The target is a Rieske domain-containing protein from Burkholderiaceae.

Target sequence: MSDIKCTDNVKSWARVDGLSSSATAFPAVAKIGDLRVVILDTGNGLRGVELACPHMKAPMSNGIMMGQGTMVRCPKHNFIFRLSDGKGVNCVGLNLKVYEVRRDGDGVEVLV

Starting nanobody, numbered sequentially along the chain, as is the target: EVQLVESGGGLVQPGGSLRLSCAASGRTDLIALMGWFRQAPGQEREFVALIDWKTGNPDYSDSAKGRFTISRDNAKNTVYLQMNSLKPEDTGVYFCAAFPRDYPSLMYWGQGTQVTVSS

Predicted complex (target, then binder):
């Protein structure tokens, strides 16, 4: 079910070339056009986050998973973001862009 | 609803120790993570330590590692922060925080307890 609000964007599933849901070691960086998404294995499914931390653009491919896959911490300044909605826990006004990710056969898709 | 009550803050000399406590009550079955952040005036809240509510596995900031220990007492629904080798830069208001597993918009914070490290 799509949620079309503020920006009126229509999202669609995009196949990530070169990734295998069974063979890929996560975290992995997905390229979708100009977009770079870090795909994380949360233990309860796959989740995507933007590559650049919103504070100082540190690569989130180096992020530290916390809370059994519910949060990710940027190691640069230890800002923590919830993976469900990207909300910054200890950095008011900062949000990490997050993406739905699904397995489809042996492939991986990101909702963009 | 989760309620958090902190205790154990105070004034201590450099090199000293303090033990903070945070008792959780209410819907504690919803908690995924619990622990401590600290804040100096004019600064954002700084991550100190979190403990996985289910497994008891801890995670620490670099500034806390080796000096602070987070622990959990299941019988009391309480988390502790043992702070050793305290430095003036550890001064701030220490907030207990609890983060639910299933609904991410709710975050629970205590009122904070002041820790002051000065000679």
């Amino acid at each position: 079910m799509s949620d079309i609000k503020c920006t009126d964007n229509v999202k669609s599933w995009a196949r990530v070339d070169g990734l295998s849901s069974s063979a890929t070691a996560f975290p992995a960086v997905a390229k979708i056009g100009d977009l770079r998404v870090v795909i994380l294995d949360t233990g309860n499914g796959l989740r995507g986050v933007e590559l650049a931390c919103p504070h100082m653009k540190a690569p989130m491919s180096n992020g530290i998973m916390m809370g059994q896959g519910t949060m990710v911490r940027c190691p640069k300044h230890n800002f923590i973001f919830r993976l469900s909605d990207g909300k910054g826990v200890n950095c008011v006004g900062l949000n990490l862009k997050v993406y739905e990710v699904r397995r489809d056969g042996d492939g991986v898709e990101v909702l963009v | 609803e989760v309620q958090l009550v902190e205790s154990g803050g105070g004034l201590v000399q450099p090199g000293g120790s303090l033990r903070l406590s945070c008792a959780a009550s209410g819907r504690t079955d919803l908690i995924a993570l619990m622990g401590w952040f600290r804040q100096a005036p004019g600064q954002e809240r700084e991550f100190v330590a979190l403990i996985d509510w289910k497994t008891g596995n801890p995670d620490y900031s670099d500034s806390a590692k080796g000096r602070f220990t987070i622990s959990r007492d299941n019988a009391k629904n309480t988390v502790y922060l043992q702070m050793n080798s305290l430095k003036p830069e550890d001064t701030g208001v220490y907030f207990c925080a609890a983060f639910p597993r299933d609904y991410p918009s709710l975050m629970y914070w205590g009122q904070g307890t002041q820790v002051t490290v000065s000679s």

All structures and outcomes described here were computed, and none comes from a binding measurement.

## Variant 1

L33Y+L50V+D52V+D59S altered one CDR1 and three CDR2 positions of the nanobody. The starting design could not be placed reliably on the target, so the original residues had no assignable partners. The variant ranked lower than the start. Its placement was also uncertain, leaving no contacts to explain the decline.

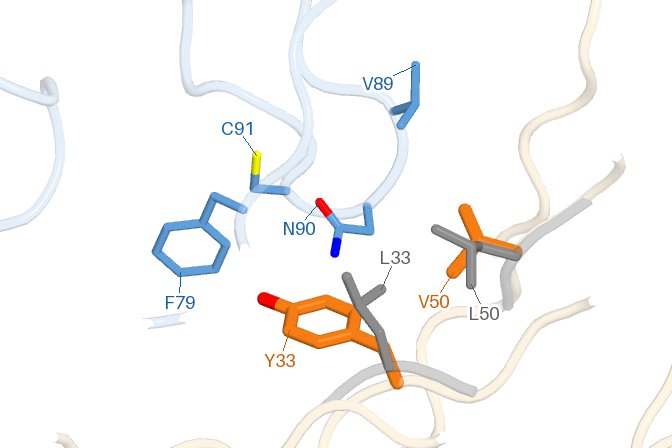
L33Y and L50V (old side chains gray, new ones orange) near target Phe79, Val89, Asn90 and Cys91 (blue), with the old binder overlaid on the new pose. Throughout, dashed lines are the polar contacts of just the one model drawn; the text counts only contacts that most of the models share.

## Variant 2

D52N+F99I+P104Y+S105N removed a CDR2 charge from the starting design and changed three CDR3 residues, none with known contacts. Predicted binding was weaker. No defined interface emerged, and the start remained the current lead.

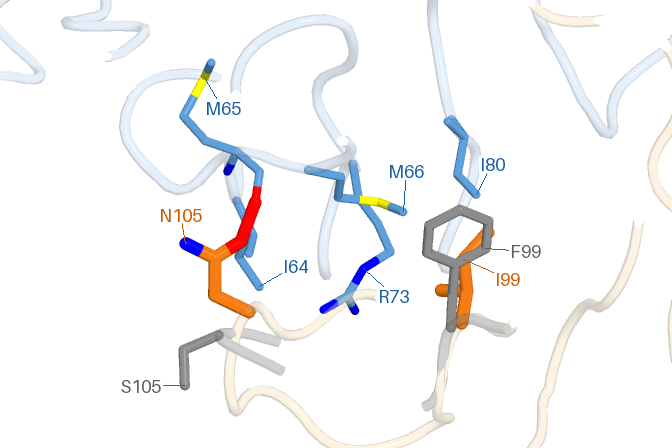
F99I and S105N near target Met65, Met66, Arg73 and Ile80, with the old binder overlaid on the new pose.

## Variant 3

P100L replaced a CDR3 proline that likewise had no established partner. Predicted affinity was lower. Leucine permits more backbone motion than proline, but without a dependable pose the cause could not be traced.

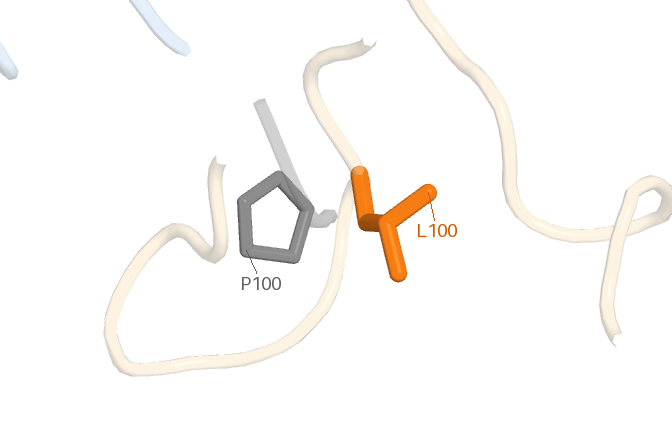
P100L, with no target residue close enough to be drawn.

## Variant 4

D52N+F99I+P104D+S105F revisited the positions of variant 2, whose contacts in the start were unknown, this time with an acid at 104 and an aromatic ring at 105. It ranked below the start. The binding mode stayed unresolved and offered no explanation.

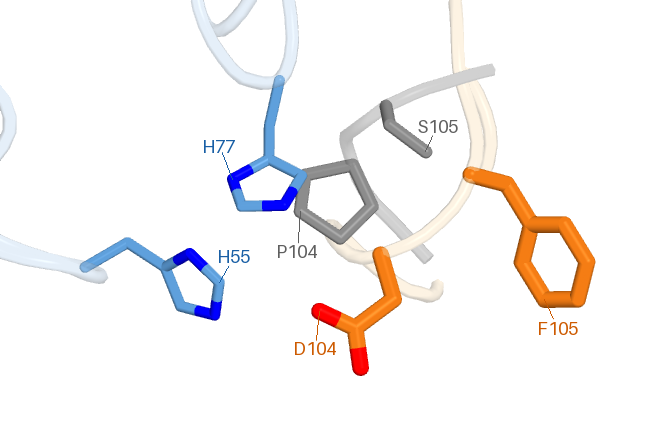
P104D and S105F near target His55 and His77, with the old binder overlaid on the new pose.

## Variant 5

L33F+F99L+P104G+S105G exchanged leucine and phenylalanine between CDR1 and CDR3 and put consecutive glycines in CDR3, again at sites without assigned contacts. This variant was expected to be a much stronger binder and became the current lead.

A defined pose appeared. Nanobody Phe33 lay against target Gly67 and Met71, and Leu99 against Met71 and Val89, while Gly104 and Gly105 grazed target Lys87 and Arg82, respectively. A flat ring can approach a glycine closely, and leucine suits nonpolar methionine and valine. The new glycines may have let CDR3 settle against the surface, although no mutation could be credited individually.

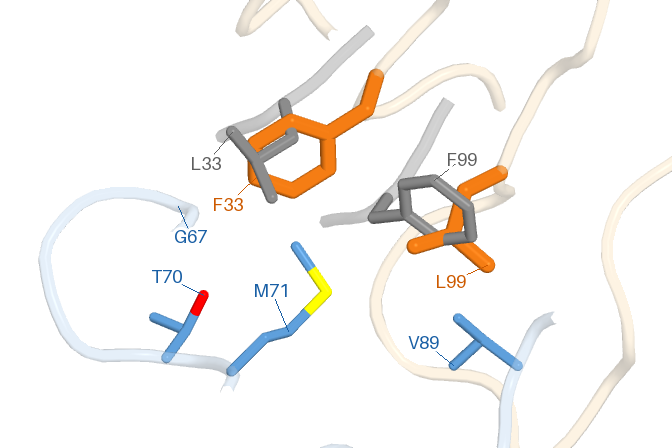
L33F and F99L with target Gly67, Thr70, Met71 and Val89.

## Variant 6

D52N+N57I+P100L was made on variant 5. In CDR2, Asp52 had only brushed target Gln68 and Asn57 had rested against it, whereas CDR3 Pro100 had no persistent contact. Predicted affinity rose, and all three mutations were carried forward.

Asn52 now formed a hydrogen bond with Gln68, and Ile57 kept the packing against it. An amide can both donate and accept hydrogen bonds, which may suit a glutamine partner. Leu100 stayed off the target. Both D52N and P100L had appeared in lower-ranking variants of the start, so their effects may depend on the surrounding sequence.

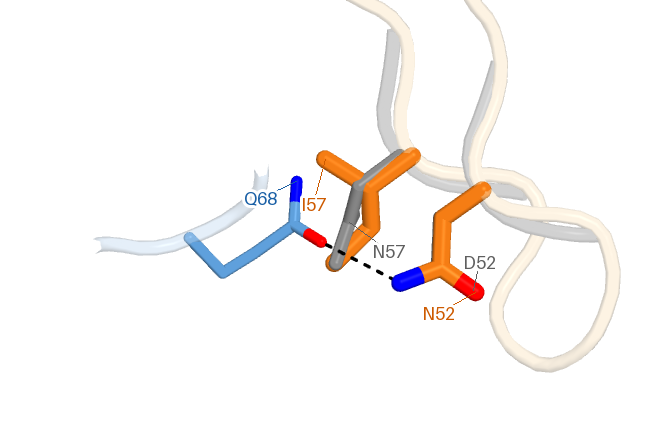
N57I and D52N with target Gln68.

## Variant 7

F33R+T55N+Y103L+L106F changed the ring lying on target Gly67 and Met71, a CDR2 threonine skimming Gln68, a CDR3 tyrosine without lasting contacts, and a CDR3 leucine against Val89. The variant ranked far below the current lead and lost its reliable pose. Placing charged arginine on a largely nonpolar patch was a plausible cause, though the other mutations may have contributed.

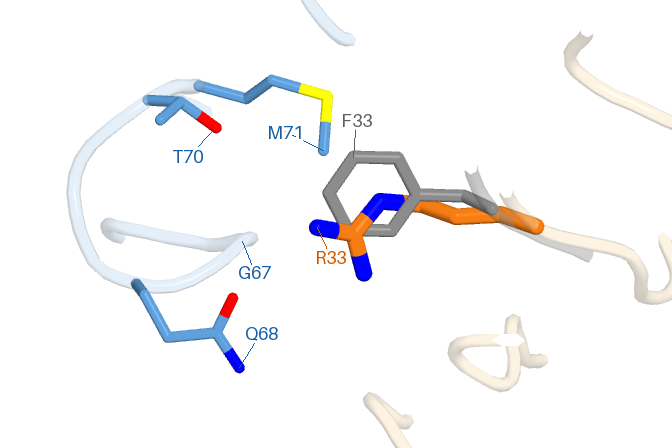
F33R with target Gly67, Gln68, Thr70 and Met71.

## Variant 8

D59E lengthened a CDR2 side chain by one methylene. Asp59 had lain against target Met66 and hydrogen-bonded to the backbone of Gly67. Predicted binding was much weaker, and the nanobody could no longer be placed with confidence. Because the charge was unchanged, this single mutation pointed to geometry: the longer glutamate probably could not present its carboxylate to the backbone in the same way.

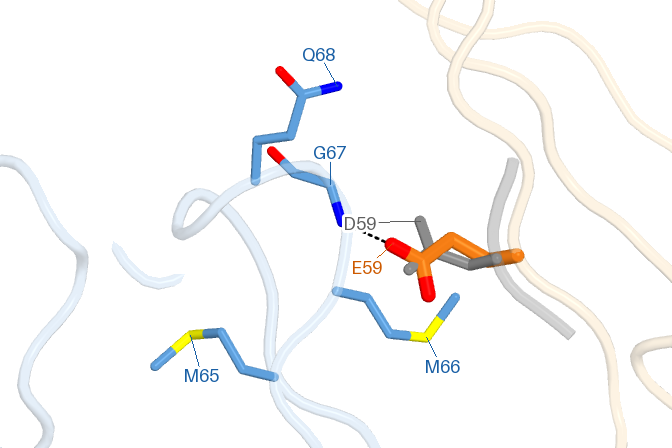
D59E with target Met65, Met66, Gly67 and Gln68.

## Variant 9

L106T put a smaller, more polar residue in place of the CDR3 leucine that touched target Val89. The variant ranked higher and replaced variant 6 as the current lead.

Thr106 retained the Val89 contact and also reached Val92, while nanobody framework residue Glu44 lost its contact with target His77. A compact, β-branched side chain may have fitted this spot better or favored a more suitable loop conformation. As the only change, L106T accounted for the predicted gain.

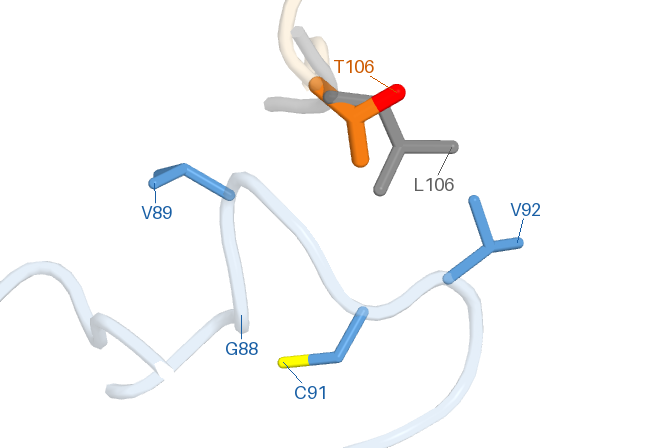
L106T with target Gly88, Val89, Cys91 and Val92.

## Variant 10

F33L+T55V+L99V restored the original leucine at 33, where phenylalanine had covered target Gly67 and Met71. It also replaced Thr55, at the fringe of Gln68, and shortened Leu99, which met Val89. Predicted affinity fell sharply, and no dependable pose remained. Smaller side chains at 33 and 99 may have left the nonpolar patch underfilled, but their effects were not separated.

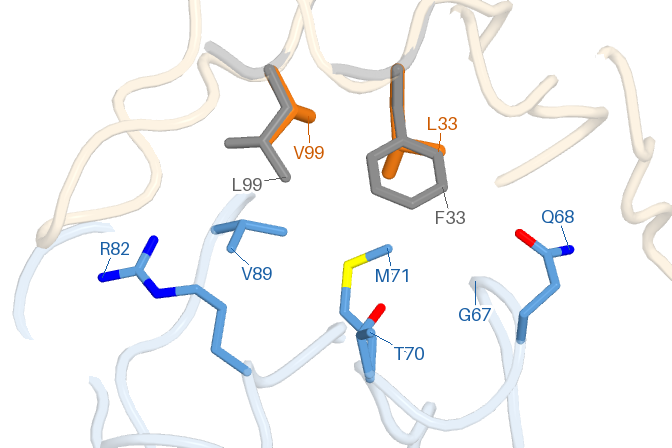
F33L and L99V near target Gly67, Met71 and Val89, with the variant overlaid on the earlier design's pose.

## Variant 11

T55I+D59E+G105H+T106P affected both CDR2 and CDR3. Thr55 had lightly touched target Gln68, and Asp59 had engaged Met66 and Gly67. The Gly105 backbone had by then formed a hydrogen bond to Arg82, and Thr106 lay against Val89 and Val92. A much weaker binder was expected, and its placement was uncertain. D59E had been enough to unsettle the pose in variant 8, so little could be inferred about the other mutations.

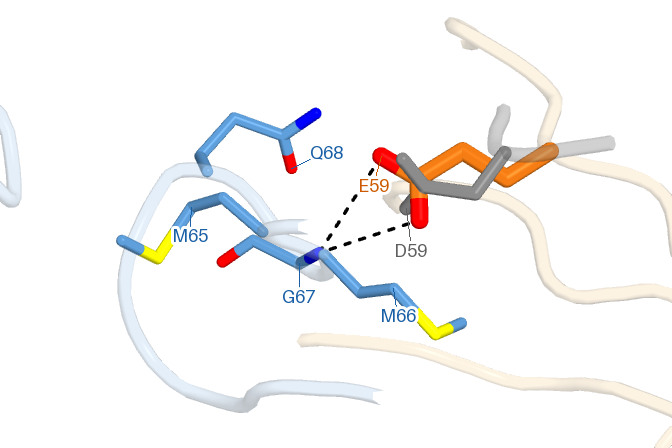
D59E with target Met65, Met66, Gly67 and Gln68.

## Variant 12

L30S+A32Q+K54S+Y103P changed peripheral positions. Leu30 and Ala32 in CDR1 and Lys54 in CDR2 had no persistent contacts, and Tyr103 in CDR3 only grazed target Arg82. Predicted binding was stronger than for variant 9, making this the current lead.

None of the new residues touched the target steadily, but contacts shifted elsewhere. Framework Phe47 gained a hydrogen bond through its backbone to target Asn78, Met107 gained contact with Asn90, and Thr106 exchanged Val92 for Lys87. The benefit was probably indirect, perhaps through proline restraining CDR3, and could not be assigned to one mutation.

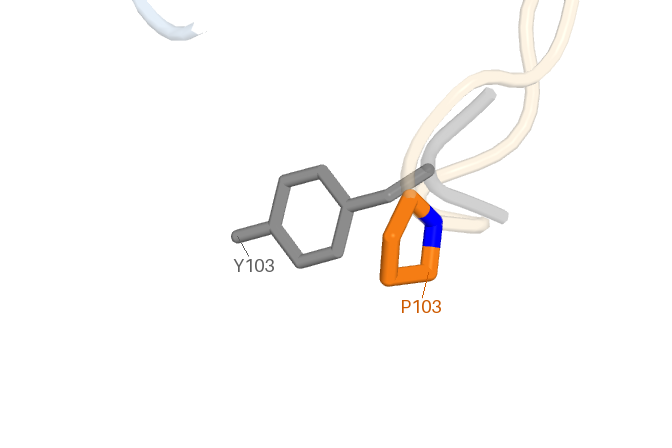
Y103P, with no target residue near enough to be drawn.

## Variant 13

F33Y+N52F+I57F added a hydroxyl to the ring on target Gly67 and Met71. It also put phenylalanines in place of Asn52 and Ile57, which both touched Gln68, the asparagine with a hydrogen bond. The variant ranked much lower.

A defined pose persisted. Tyr33 kept the ring's contacts and added hydrogen bonds to Thr70 and the Gly67 backbone. Both phenylalanines met Gln68, whose hydrogen bond passed from position 52 to nanobody Thr55. However, framework Phe37 lost contact with target Ile80, and Phe47 lost its bond to Asn78. The added bulk may have tilted the nanobody away from these framework contacts, at a cost the new hydrogen bonds did not repay.

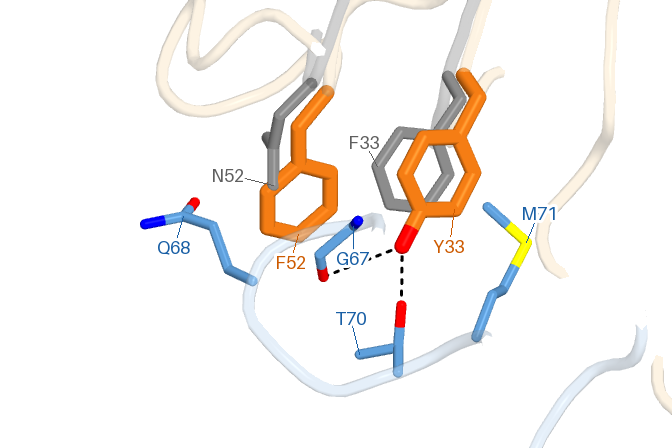
F33Y and N52F with target Gly67, Gln68, Thr70 and Met71.

## Variant 14

D59L+L99W+M107L replaced the aspartate at target Met66 and Gly67, the leucine on Val89, and CDR3 Met107. That methionine had lain against Val89 and Asn90 and shared a main-chain hydrogen bond with Val89. Predicted affinity was far lower, with no reliable pose. A leucine side chain cannot reproduce the hydrogen bond of Asp59, and tryptophan may have been too large at 99.

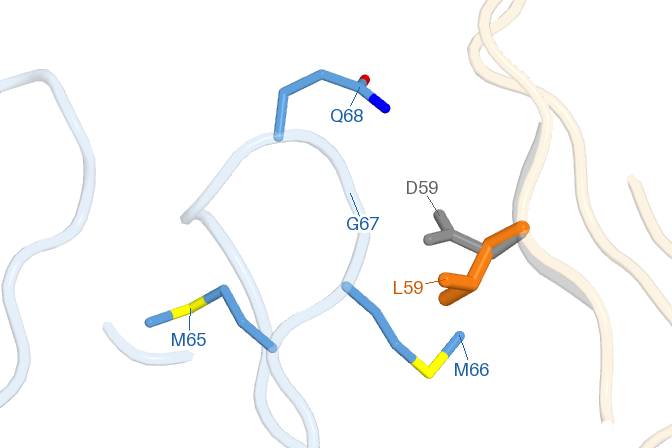
D59L near target Met65, Met66, Gly67 and Gln68, with the variant overlaid on the earlier design's pose.

## Variant 15

D29S+I57S+L99I+G104Y spanned all three CDRs. Asp29 had no steady partner, Ile57 rested on target Gln68, Leu99 met Val89, and Gly104 skimmed Arg82, Asp85 and Lys87. The variant was expected to bind much more weakly, and its orientation became uncertain. Possible causes included reduced packing at 57, altered branching at 99, and a bulky ring where CDR3 passed close to the target.

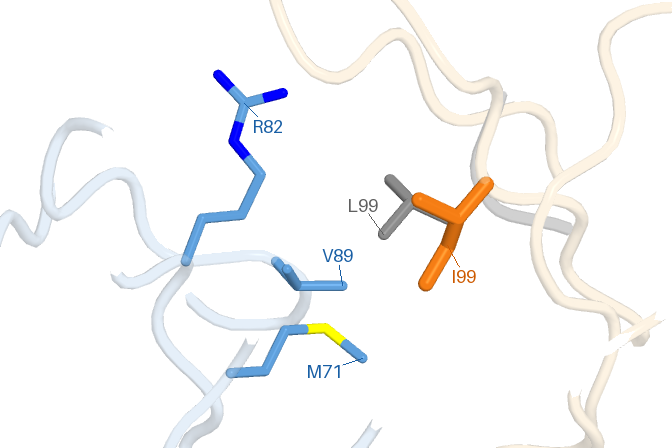
L99I with target Met71, Arg82 and Val89.

## Variant 16

T55S+D59I+L99T+G105Y changed Thr55 beside target Gln68, Asp59 at Met66 and Gly67, Leu99 on Val89, and Gly105, whose backbone bonded to Arg82. It ranked far below the current lead and could not be placed reliably. Loss of the Asp59 hydrogen bond, a shorter and more polar residue at 99, or crowding at 105 could each have contributed.

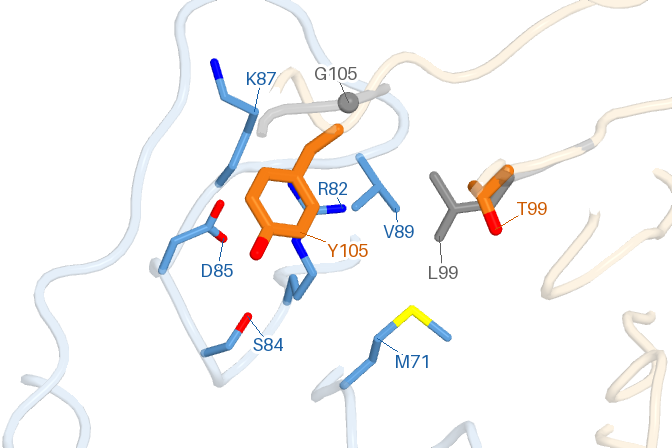
G105Y and L99T near target Met71, Arg82, Lys87 and Val89, with the variant overlaid on the earlier design's pose.

## Final design and target preferences

Variant 12 was the best design overall, combining the mutations of variants 5, 6, 9 and 12. It ranked far above the start and had a confidently predicted interface.

Final sequence: EVQLVESGGGLVQPGGSLRLSCAASGRTDSIQFMGWFRQAPGQEREFVALINWSTGIPDYSDSAKGRFTISRDNAKNTVYLQMNSLKPEDTGVYFCAALLRDPGGTMYWGQGTQVTVSS

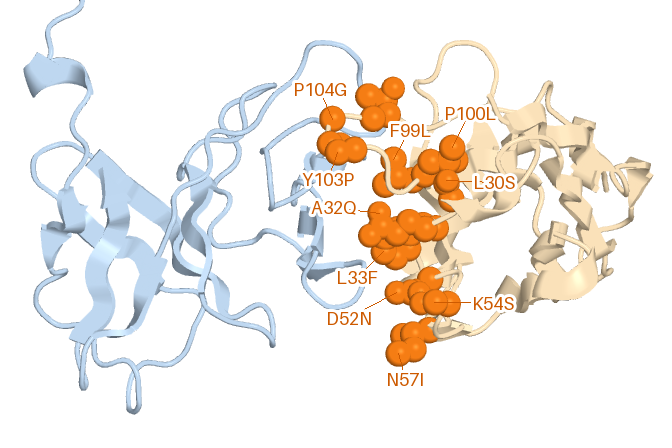
The final complex, with the target pale blue, the nanobody pale orange, and side chains that differ from the start as orange spheres.

The predictions favored nonpolar coverage of the target's strands and adjoining loops. Nanobody Phe33 covered Gly67 and Met71, Leu99 met Val89, and Leu50 met Met66. The framework also took part: Phe47 lay across target Met66, Arg73, Asn78 and Ile80, Phe37 touched Ile80 and Asn90, and Trp109 touched Asn90.

Polar contacts appeared to need close geometric matching. The favored residues were a short acid at 59 for the target's Gly67 backbone, and an amide at 52, beside Ile57, for Gln68. In CDR3, the predictions favored glycines at 104 and 105, compact threonine at 106, and backbone hydrogen bonds from Gly105 to target Arg82 and from Met107 to Val89.

The clearest change to avoid was lengthening Asp59, since glutamate alone greatly weakened predicted binding. Replacing Phe33 or Leu99, enlarging the glycines, and crowding Gln68 with aromatic rings were also disfavored, although these were tested only in combinations. Overall, the predictions favored preserving the fit across both loops and framework over adding hydrogen bonds at one spot.